# Side-chain swaps in a minibinder for ribosomal protein bL21

The starting design is a helical minibinder of 67 residues, modelled against bL21, a protein of the large ribosomal subunit, from Actinomycetota. The target sequence may cover just one domain.

Target: MYAVIKTGGKQSRVAQGQQLEVELLGRDIGDEVSFTPLLLVDGDTVVAAPTDLAGASVSARVLGESKGVKVRGFTYKNKSNQRKHWGHRQHYSTIEITSISTGS

Starting design: GEDEEELSPEALRFIRRLIRKYKRKYREEGMSFADVIEAMTDELLEAGFDDINFAAFYKYVKRKLNQ

Co-folded model of the target and the binder:
């Protein structure tokens, strides 16, 4: 089972147990947040109609904050003495998807 | 149709390409509709689309693959 959620102007495919970085939420570590999914897929069942999704939810827990340093695919290109210019120091929240629930 | 109006021209062009890519897999090779939707969703997000109307996307793809 997976869902698509929208956070901070981005859409992300998520599954239970997945961790992702999102725009800073301003929440404490351990806080629970929830999203209404934009798409939900469970096996061979696809739920995309907003009326069918209204009862569904994606729950996540805030794990902490991270700074604009990324691991994997981008880290060896972003070493450096970055100047303190606009947009270079964005803060992110790290969340973990704790559950994806269908409305029925 | 209504689904086309809810998708940006750029997204719709990309989705049409995906439909051509997955049509044979769906119709002839036994790929399930849910698996097609998953694969197309992954390609859309990987391509950097960040404001997809998934209800419209689902309706459009379902209509085009079942024609």
């Amino acid at each position: 089972m997976y869902a698509v959620i929208k956070t901070g102007g981005k859409q992300s495919r998520v599954a239970q147990g997945q961790q992702l970085e999102v725009e800073l939420l301003g929440r404490d570590i351990g806080d629970e947040v929830s999203f209404t999914p934009l798409l939900l897929v469970d096996g061979d069942t696809v739920v995309a109609a907003p009326t069918d999704l209204a009862g569904a939810s994606v729950s996540a827990r805030v794990l902490g904050e991270s700074k604009g340093v990324k691991v994997r695919g981008f880290t060896y290109k972003n070493k450096s003495n970055q100047r303190k210019h606009w947009g270079h120091r964005q803060h992110y929240s790290t969340i973990e998807i704790t559950s994806i629930s269908t409305g029925s | 149709g209504e689904d086309e109006e809810e998708l940006s021209p750029e997204a719709l062009r990309f989705i049409r390409r995906l439909i051509r890519k997955y049509k044979r897999k769906y119709r002839e090779e036994g790929m399930s509709f849910a698996d097609v939707i998953e694969a197309m969703t992954d390609e859309l997000l990987e391509a950097g689309f960040d404001d997809i109307n998934f209800a419209a996307f689902y309706k459009y793809v379902k209509r085009k693959l079942n024609q």

The binder lays its third and fourth helices, and the loop between them, across the target's strands and neighbouring loops. From helix 3, A34 rests against target D44, E38 lies on target Y2, E38 and D42 both form salt bridges with target R13, and L45 covers target Q11, S12 and R13. In the loop, D51 pairs with target K6, and I52 makes a backbone hydrogen bond to target Q11. From helix 4, F54 sits among target V4, Q11, L38 and L39, A55 meets target P50, and Y58 leans on target V46 and A48.

All structures and effects on binding here are computed, and none has been measured. Each mutant is built on the current lead, the best design so far, and compared with it. Every swap is in the binder.

## I52V

I52, in the binder's loop, holds target Q11 through a backbone hydrogen bond. With valine there, predicted recognition of the target is about equal to that of the starting design, which remains the lead.

V52 keeps the bond, and binder E38 picks up a backbone hydrogen bond with target Y2. A main-chain contact probably cares little about one carbon fewer in the side chain.

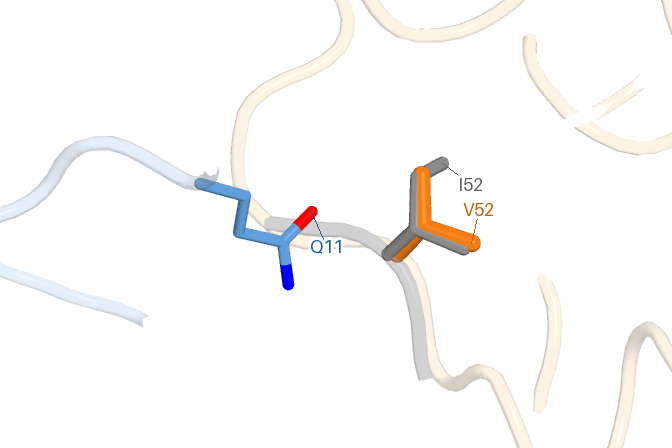
I52V beside target Q11, with the old side chain in gray, the new one in orange and target residues in blue. Each close-up shows one of several predicted models, with close polar atoms joined by dashes; a bond that most other predictions lack is treated as absent in the text.

## F54L

F54, on helix 4, sets its ring against target V4, Q11, L38 and L39. For the leucine mutant we'd expect far weaker binding than the current lead's, and the swap is dropped.

The binder no longer settles into a reliable position, so there are no new contacts to read. Leucine is still hydrophobic, which suggests that this mostly nonpolar patch also needs the size or flat face of the ring.

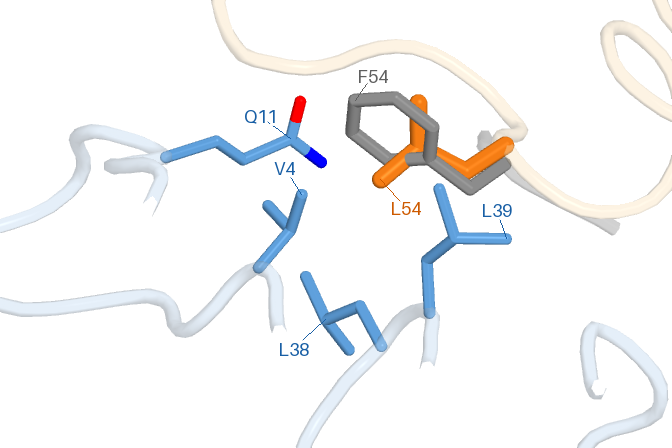
F54L with target V4, Q11, L38 and L39.

## I52T

This swap puts a small polar side chain at the loop position whose backbone bonds to target Q11. The modelled interface is about as good as the current lead's, so isoleucine stays.

The Q11 bond survives. Binder E38 again gains a backbone hydrogen bond with target Y2, while binder D51 loses its salt bridge to target K6. Position 52 apparently need not be hydrophobic.

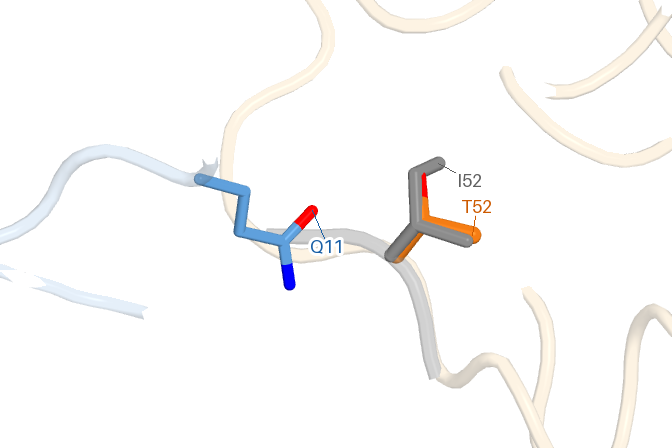
I52T next to target Q11.

## A55D

A55, on helix 4, touches only target P50. Introducing aspartate raises the predicted affinity, and this mutant becomes the current lead.

D55 reaches target A48 as well as P50. No salt bridge appears, so the gain in this background may come from covering a little more surface, though that is a tentative reading.

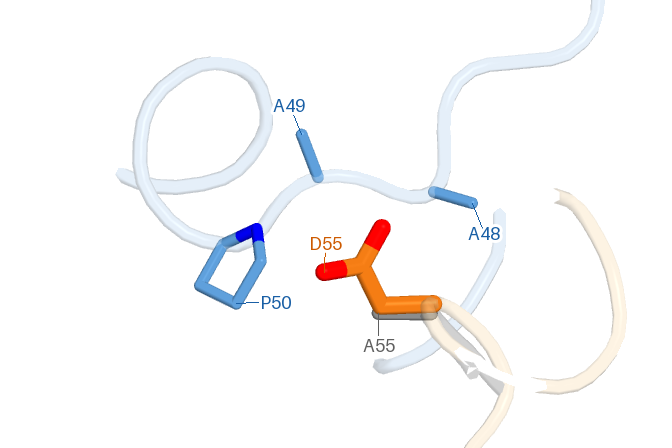
A55D with target A48, A49 and P50.

## F54Q

Glutamine replaces the ring that lies among target V4, Q11, L38 and L39. The model suggests that this severely hinders recognition, and the lead keeps F54.

Again no trustworthy binding arrangement emerges. A flexible polar amide is probably a poor substitute for a broad nonpolar ring against valine and leucines.

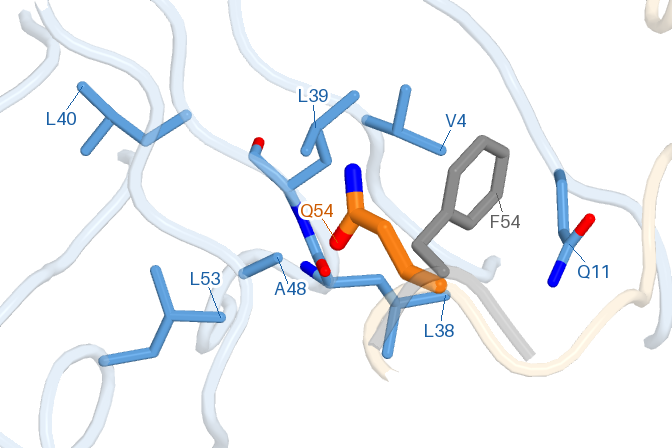
F54Q, overlaid on the current lead's pose, with target V4, Q11, L38, L39, L40, A48 and L53.

## D42S

D42, on helix 3, lies against target R13 and forms a salt bridge with it. The serine mutant is predicted to bind about as tightly as the current lead and is not carried forward.

S42 only grazes R13. The ion pair seems to contribute little on balance, as often happens where water competes for both charges.

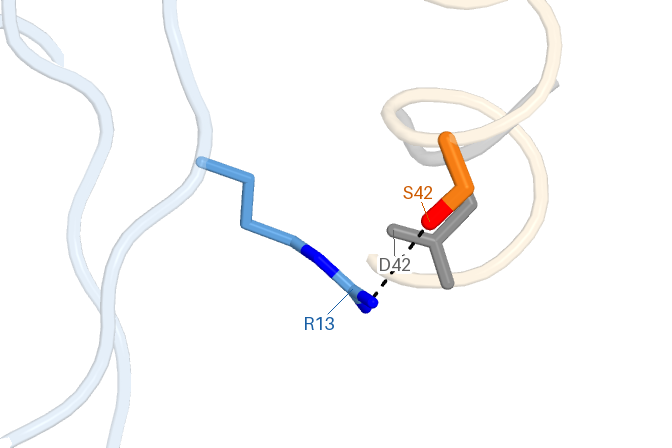
D42S beside target R13.

## E38I/F54N

In the current lead, E38 on helix 3 rests on target Y2, and F54 occupies the patch of target V4, Q11, L38 and L39. With both swapped, predicted recognition is poorer, and neither change is kept.

I38 contacts target Y2 and V41. N54 hydrogen-bonds to target Q11 and still touches L38 and L39, but no longer V4. Binder D50 also gains a main-chain hydrogen bond with target Q11. Losing the ring is the likely cost, given the single swaps at 54, but this pair cannot separate the two effects or tell us why the drop is milder.

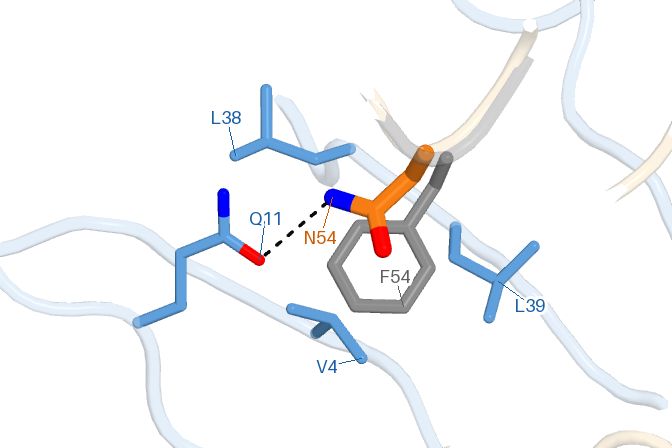
The F54N swap of E38I/F54N, with target V4, Q11, L38 and L39.

## K23Y/E38D

K23, on helix 2, has no lasting contact with the target, while E38 lies on target Y2. We'd expect this double mutant to bind more strongly, and it takes over as the current lead, with D55 retained.

Y23 also stays clear of the target. D38 keeps the Y2 contact and forms a salt bridge with target R13, while binder D42 loses its own. The shorter acid may fit better between Y2 and R13, but an indirect effect of Y23 on the fold is possible too, so neither swap can take the credit alone.

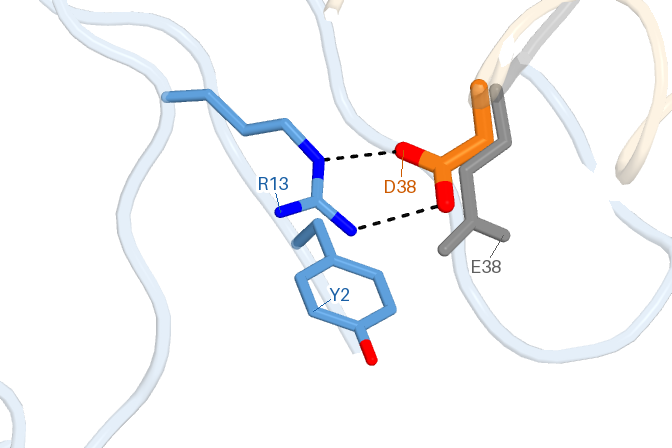
The E38D swap of K23Y/E38D, with target Y2 and R13.

## F54A

F54 now contacts target V4, L38 and L39, and alanine trims it to a methyl group. The computed interface is far worse than the current lead's, so phenylalanine stays.

The model cannot place this binder with any confidence. Removing the ring presumably leaves the patch uncovered, which supports reading F54 as an anchor.

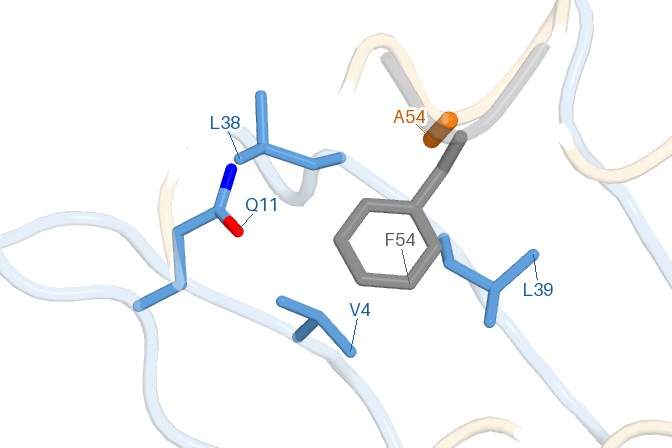
F54A, overlaid on the current lead's pose, with target V4, Q11, L38 and L39.

## D55E

D55 sits against target A48 and P50, and glutamate extends it by one carbon. Introducing it leaves the predicted affinity about where it was, and the lead keeps aspartate.

E55 touches target A49 in addition to A48 and P50. The extra reach brings no evident benefit, so contact area alone is an incomplete explanation at this position.

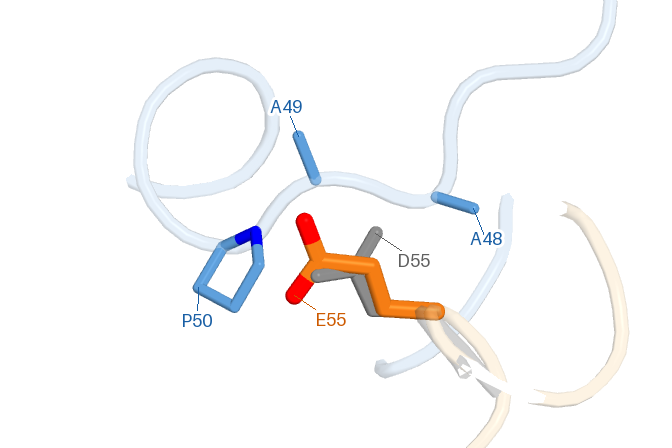
D55E with target A48, A49 and P50.

## D38S

D38 lies on target Y2 and pairs with target R13. The model suggests that serine enhances recognition, and this mutant becomes the current lead, carrying Y23, S38 and D55.

S38 stays against Y2 and now hydrogen-bonds to it. Binder D42 recovers its salt bridge with R13, while binder I37 loses its packing against target V46. A small hydroxyl probably suits the space beside the tyrosine, and it may help that two acids no longer compete for one arginine.

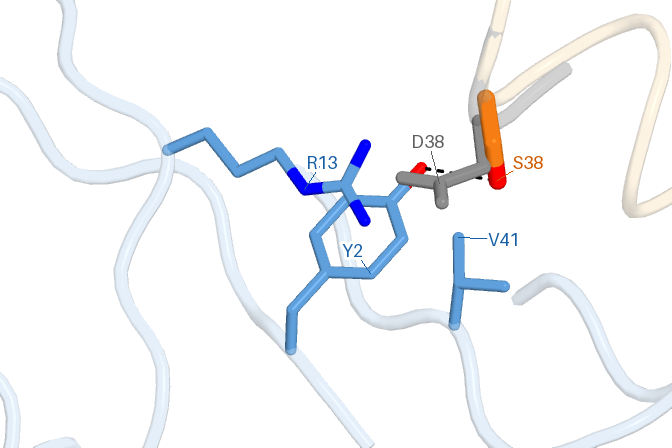
D38S with target Y2, R13 and V41.

## S38Y/D51Q

S38 touches and hydrogen-bonds to target Y2, and D51, in the loop, forms the salt bridge with target K6. This double mutant is predicted to bind far more loosely than the current lead and is discarded.

Y38 contacts both target Y2 and R13, with a backbone hydrogen bond to the first and a hydrogen bond to the second. Q51 retains only a hydrogen bond to K6. The bulky ring may crowd the interface, the lost charge may matter, or both. The K6 bridge did lapse in I52T without a predicted penalty, but there the acid was still present.

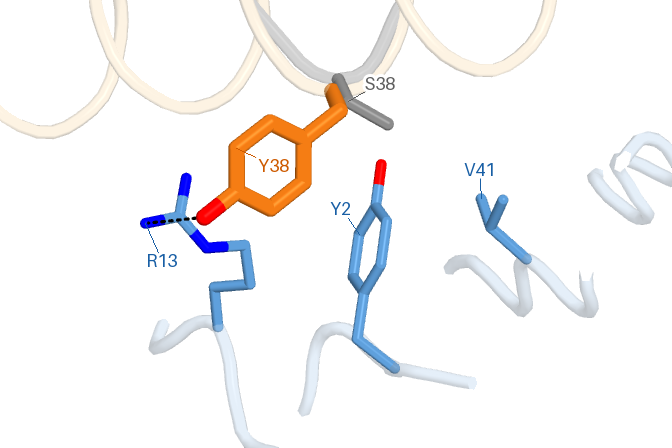
The S38Y swap of S38Y/D51Q, with target Y2, R13 and V41.

## E43R/D55A

E43, on helix 3, makes no persistent target contact, and D55 touches target A48 and P50. Predicted recognition with both swaps is about equal to the current lead's, and the lead is unchanged.

R43 also stays off the target, and A55 falls back to P50 alone. Since A55D helped earlier, its reversal might have been expected to cost something. The aspartate may matter less in this background, or R43 may compensate; the contacts don't settle it.

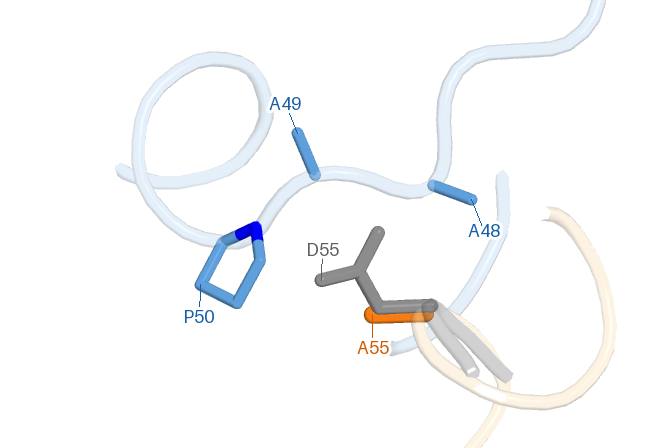
The D55A swap of E43R/D55A, with target A48, A49 and P50.

## D50N/K59R

D50, in the binder's loop, skims target K6, G9, K10 and Q11, while K59 on helix 4 has no stable contact. We'd expect binding on par with the current lead's, and neither swap is adopted.

N50 brushes the same residues, and R59 remains uninvolved. Both are conservative changes at the margins, which probably explains the indifference.

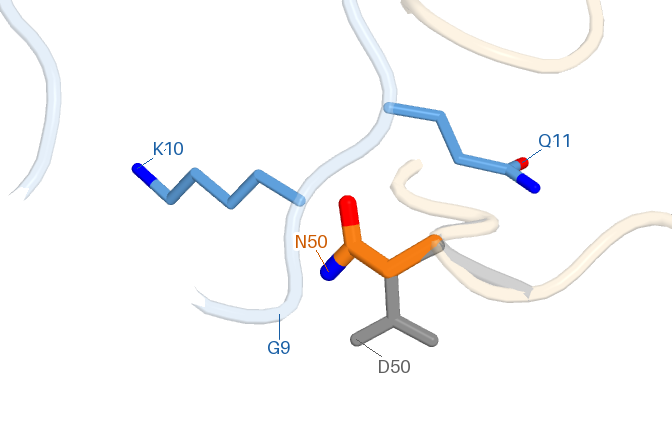
The D50N swap of D50N/K59R, with target G9, K10 and Q11.

## D42S/I52L

D42 lies against target R13 in a salt bridge, and I52 makes the backbone bond to target Q11. The modelled interface of the double mutant roughly matches the current lead's, so the lead stands.

S42 now hydrogen-bonds to R13, binder S38 gains a backbone hydrogen bond with the same arginine, and L52 preserves the Q11 bond. Neutral polar contacts seem able to stand in for the ion pair.

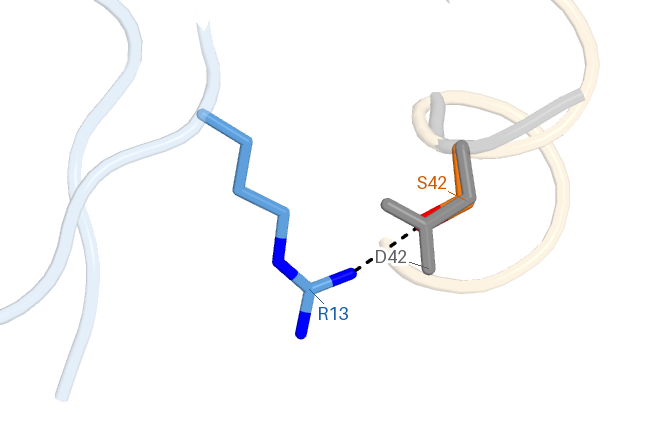
The D42S swap of D42S/I52L, with target R13.

## I37T

I37, on helix 3, makes only light contact with target Y2, L39 and V46. Introducing threonine lowers the predicted affinity, and isoleucine is retained.

T37 has no consistent contact with the target. Binder F54 loses target L38, while binder Y58 gains target L39. The isoleucine may therefore support the hydrophobic packing around F54, mattering more than its slight direct contacts suggest.

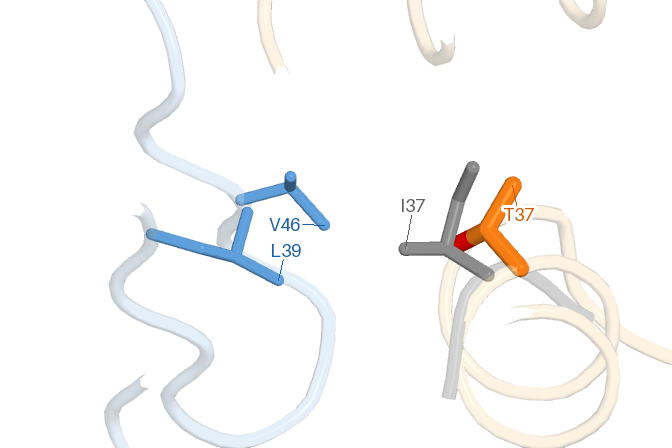
I37T with target L39 and V46.

## I52V in the Y23/S38/D55 background

Valine is tried again at the loop position that bonds through its backbone to target Q11. The model suggests no real effect on recognition, and I52 stays.

V52 keeps the bond. Valine, threonine and leucine have all preserved it, as one would expect of a main-chain interaction.

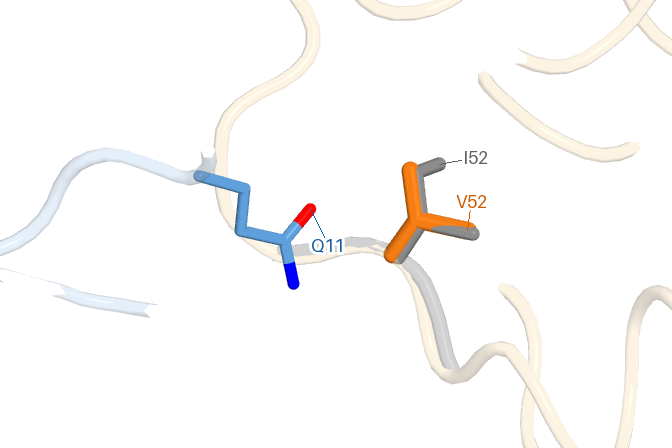
I52V in this background, beside target Q11.

## D50N

Here D50, which lightly touches target K6, G9, K10 and Q11, is swapped on its own. The mutant is predicted to bind about as tightly as the current lead and is not taken up.

N50 makes the same glancing contacts. Despite the two target lysines nearby, the negative charge here appears dispensable.

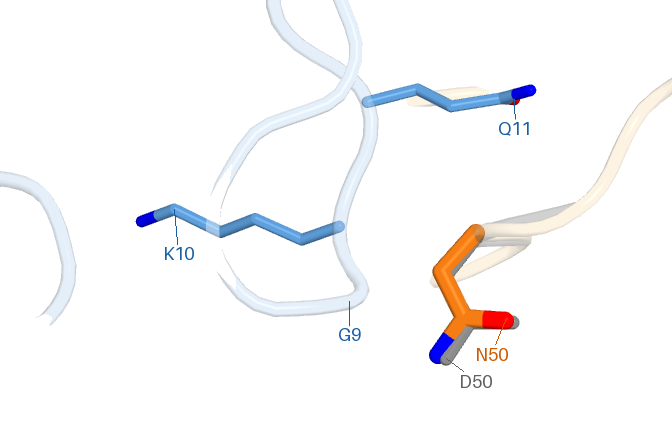
D50N with target G9, K10 and Q11.

## A34P/L45M

Both positions are on helix 3: A34 rests against target D44, and L45 covers target Q11, S12 and R13. Predicted recognition is far poorer than the current lead's, and both swaps are dropped.

Yet the contacts mostly grow. P34 adds target V46, and M45 adds target V4. Binder I37 regains target V46, and binder D50 and D51 make backbone hydrogen bonds with target Q11, though binder D42 loses its packing against target R13. These changes don't explain the loss. Proline may strain the helix, or methionine may fit less well than leucine, but neither is tested alone.

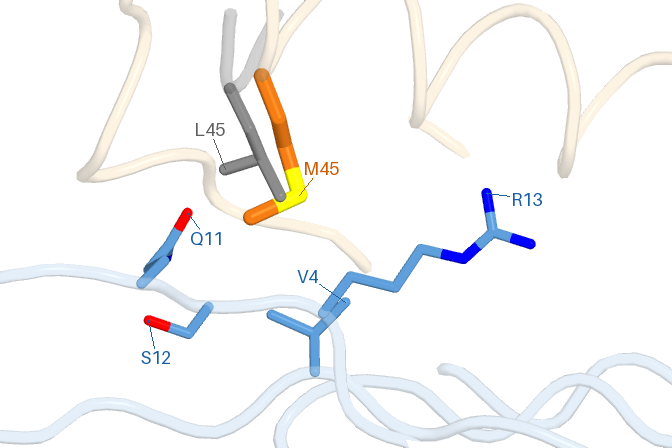
The L45M swap of A34P/L45M, with target V4, Q11, S12 and R13.

## The final design

The best design is the lead established by D38S. It differs from the start by K23Y/E38S/A55D and is predicted to bind far better, with a confidently modelled interface.

Final design: GEDEEELSPEALRFIRRLIRKYYRKYREEGMSFADVISAMTDELLEAGFDDINFDAFYKYVKRKLNQ

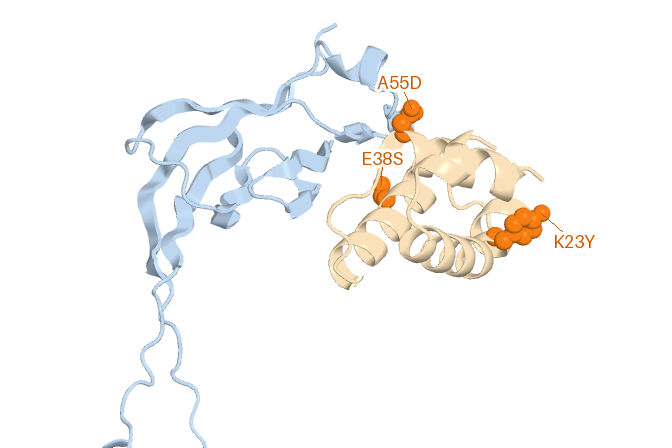
The whole final complex, with the target in pale blue, the binder in pale orange and the side chains that differ from the start as orange spheres.

## What this target wants from a binder

Above all, the predictions favor phenylalanine at binder position 54, against target V4, L38 and L39, with hydrophobic I37 apparently supporting it. At 38 they favor a small polar side chain, with serine hydrogen-bonding to target Y2 the best of those tried. Aspartate at 55, against target A48 and P50, helped once, but glutamate does as well, and so does alanine alongside E43R.

The favored design also keeps A34 against target D44, L45 over target Q11 to R13, D51 paired with target K6, and Y58 on target V46 and A48. None of these was swapped alone, and neither was Y23, so their individual worth is unknown. There is latitude at 42, where serine can replace the acid facing target R13, at 50, which accepts asparagine, and at 52, which works through its backbone.

The predictions argue against smaller or polar replacements for F54, threonine at 37, and the pairs S38Y/D51Q and A34P/L45M. They also caution against choosing a design just because it makes more contacts.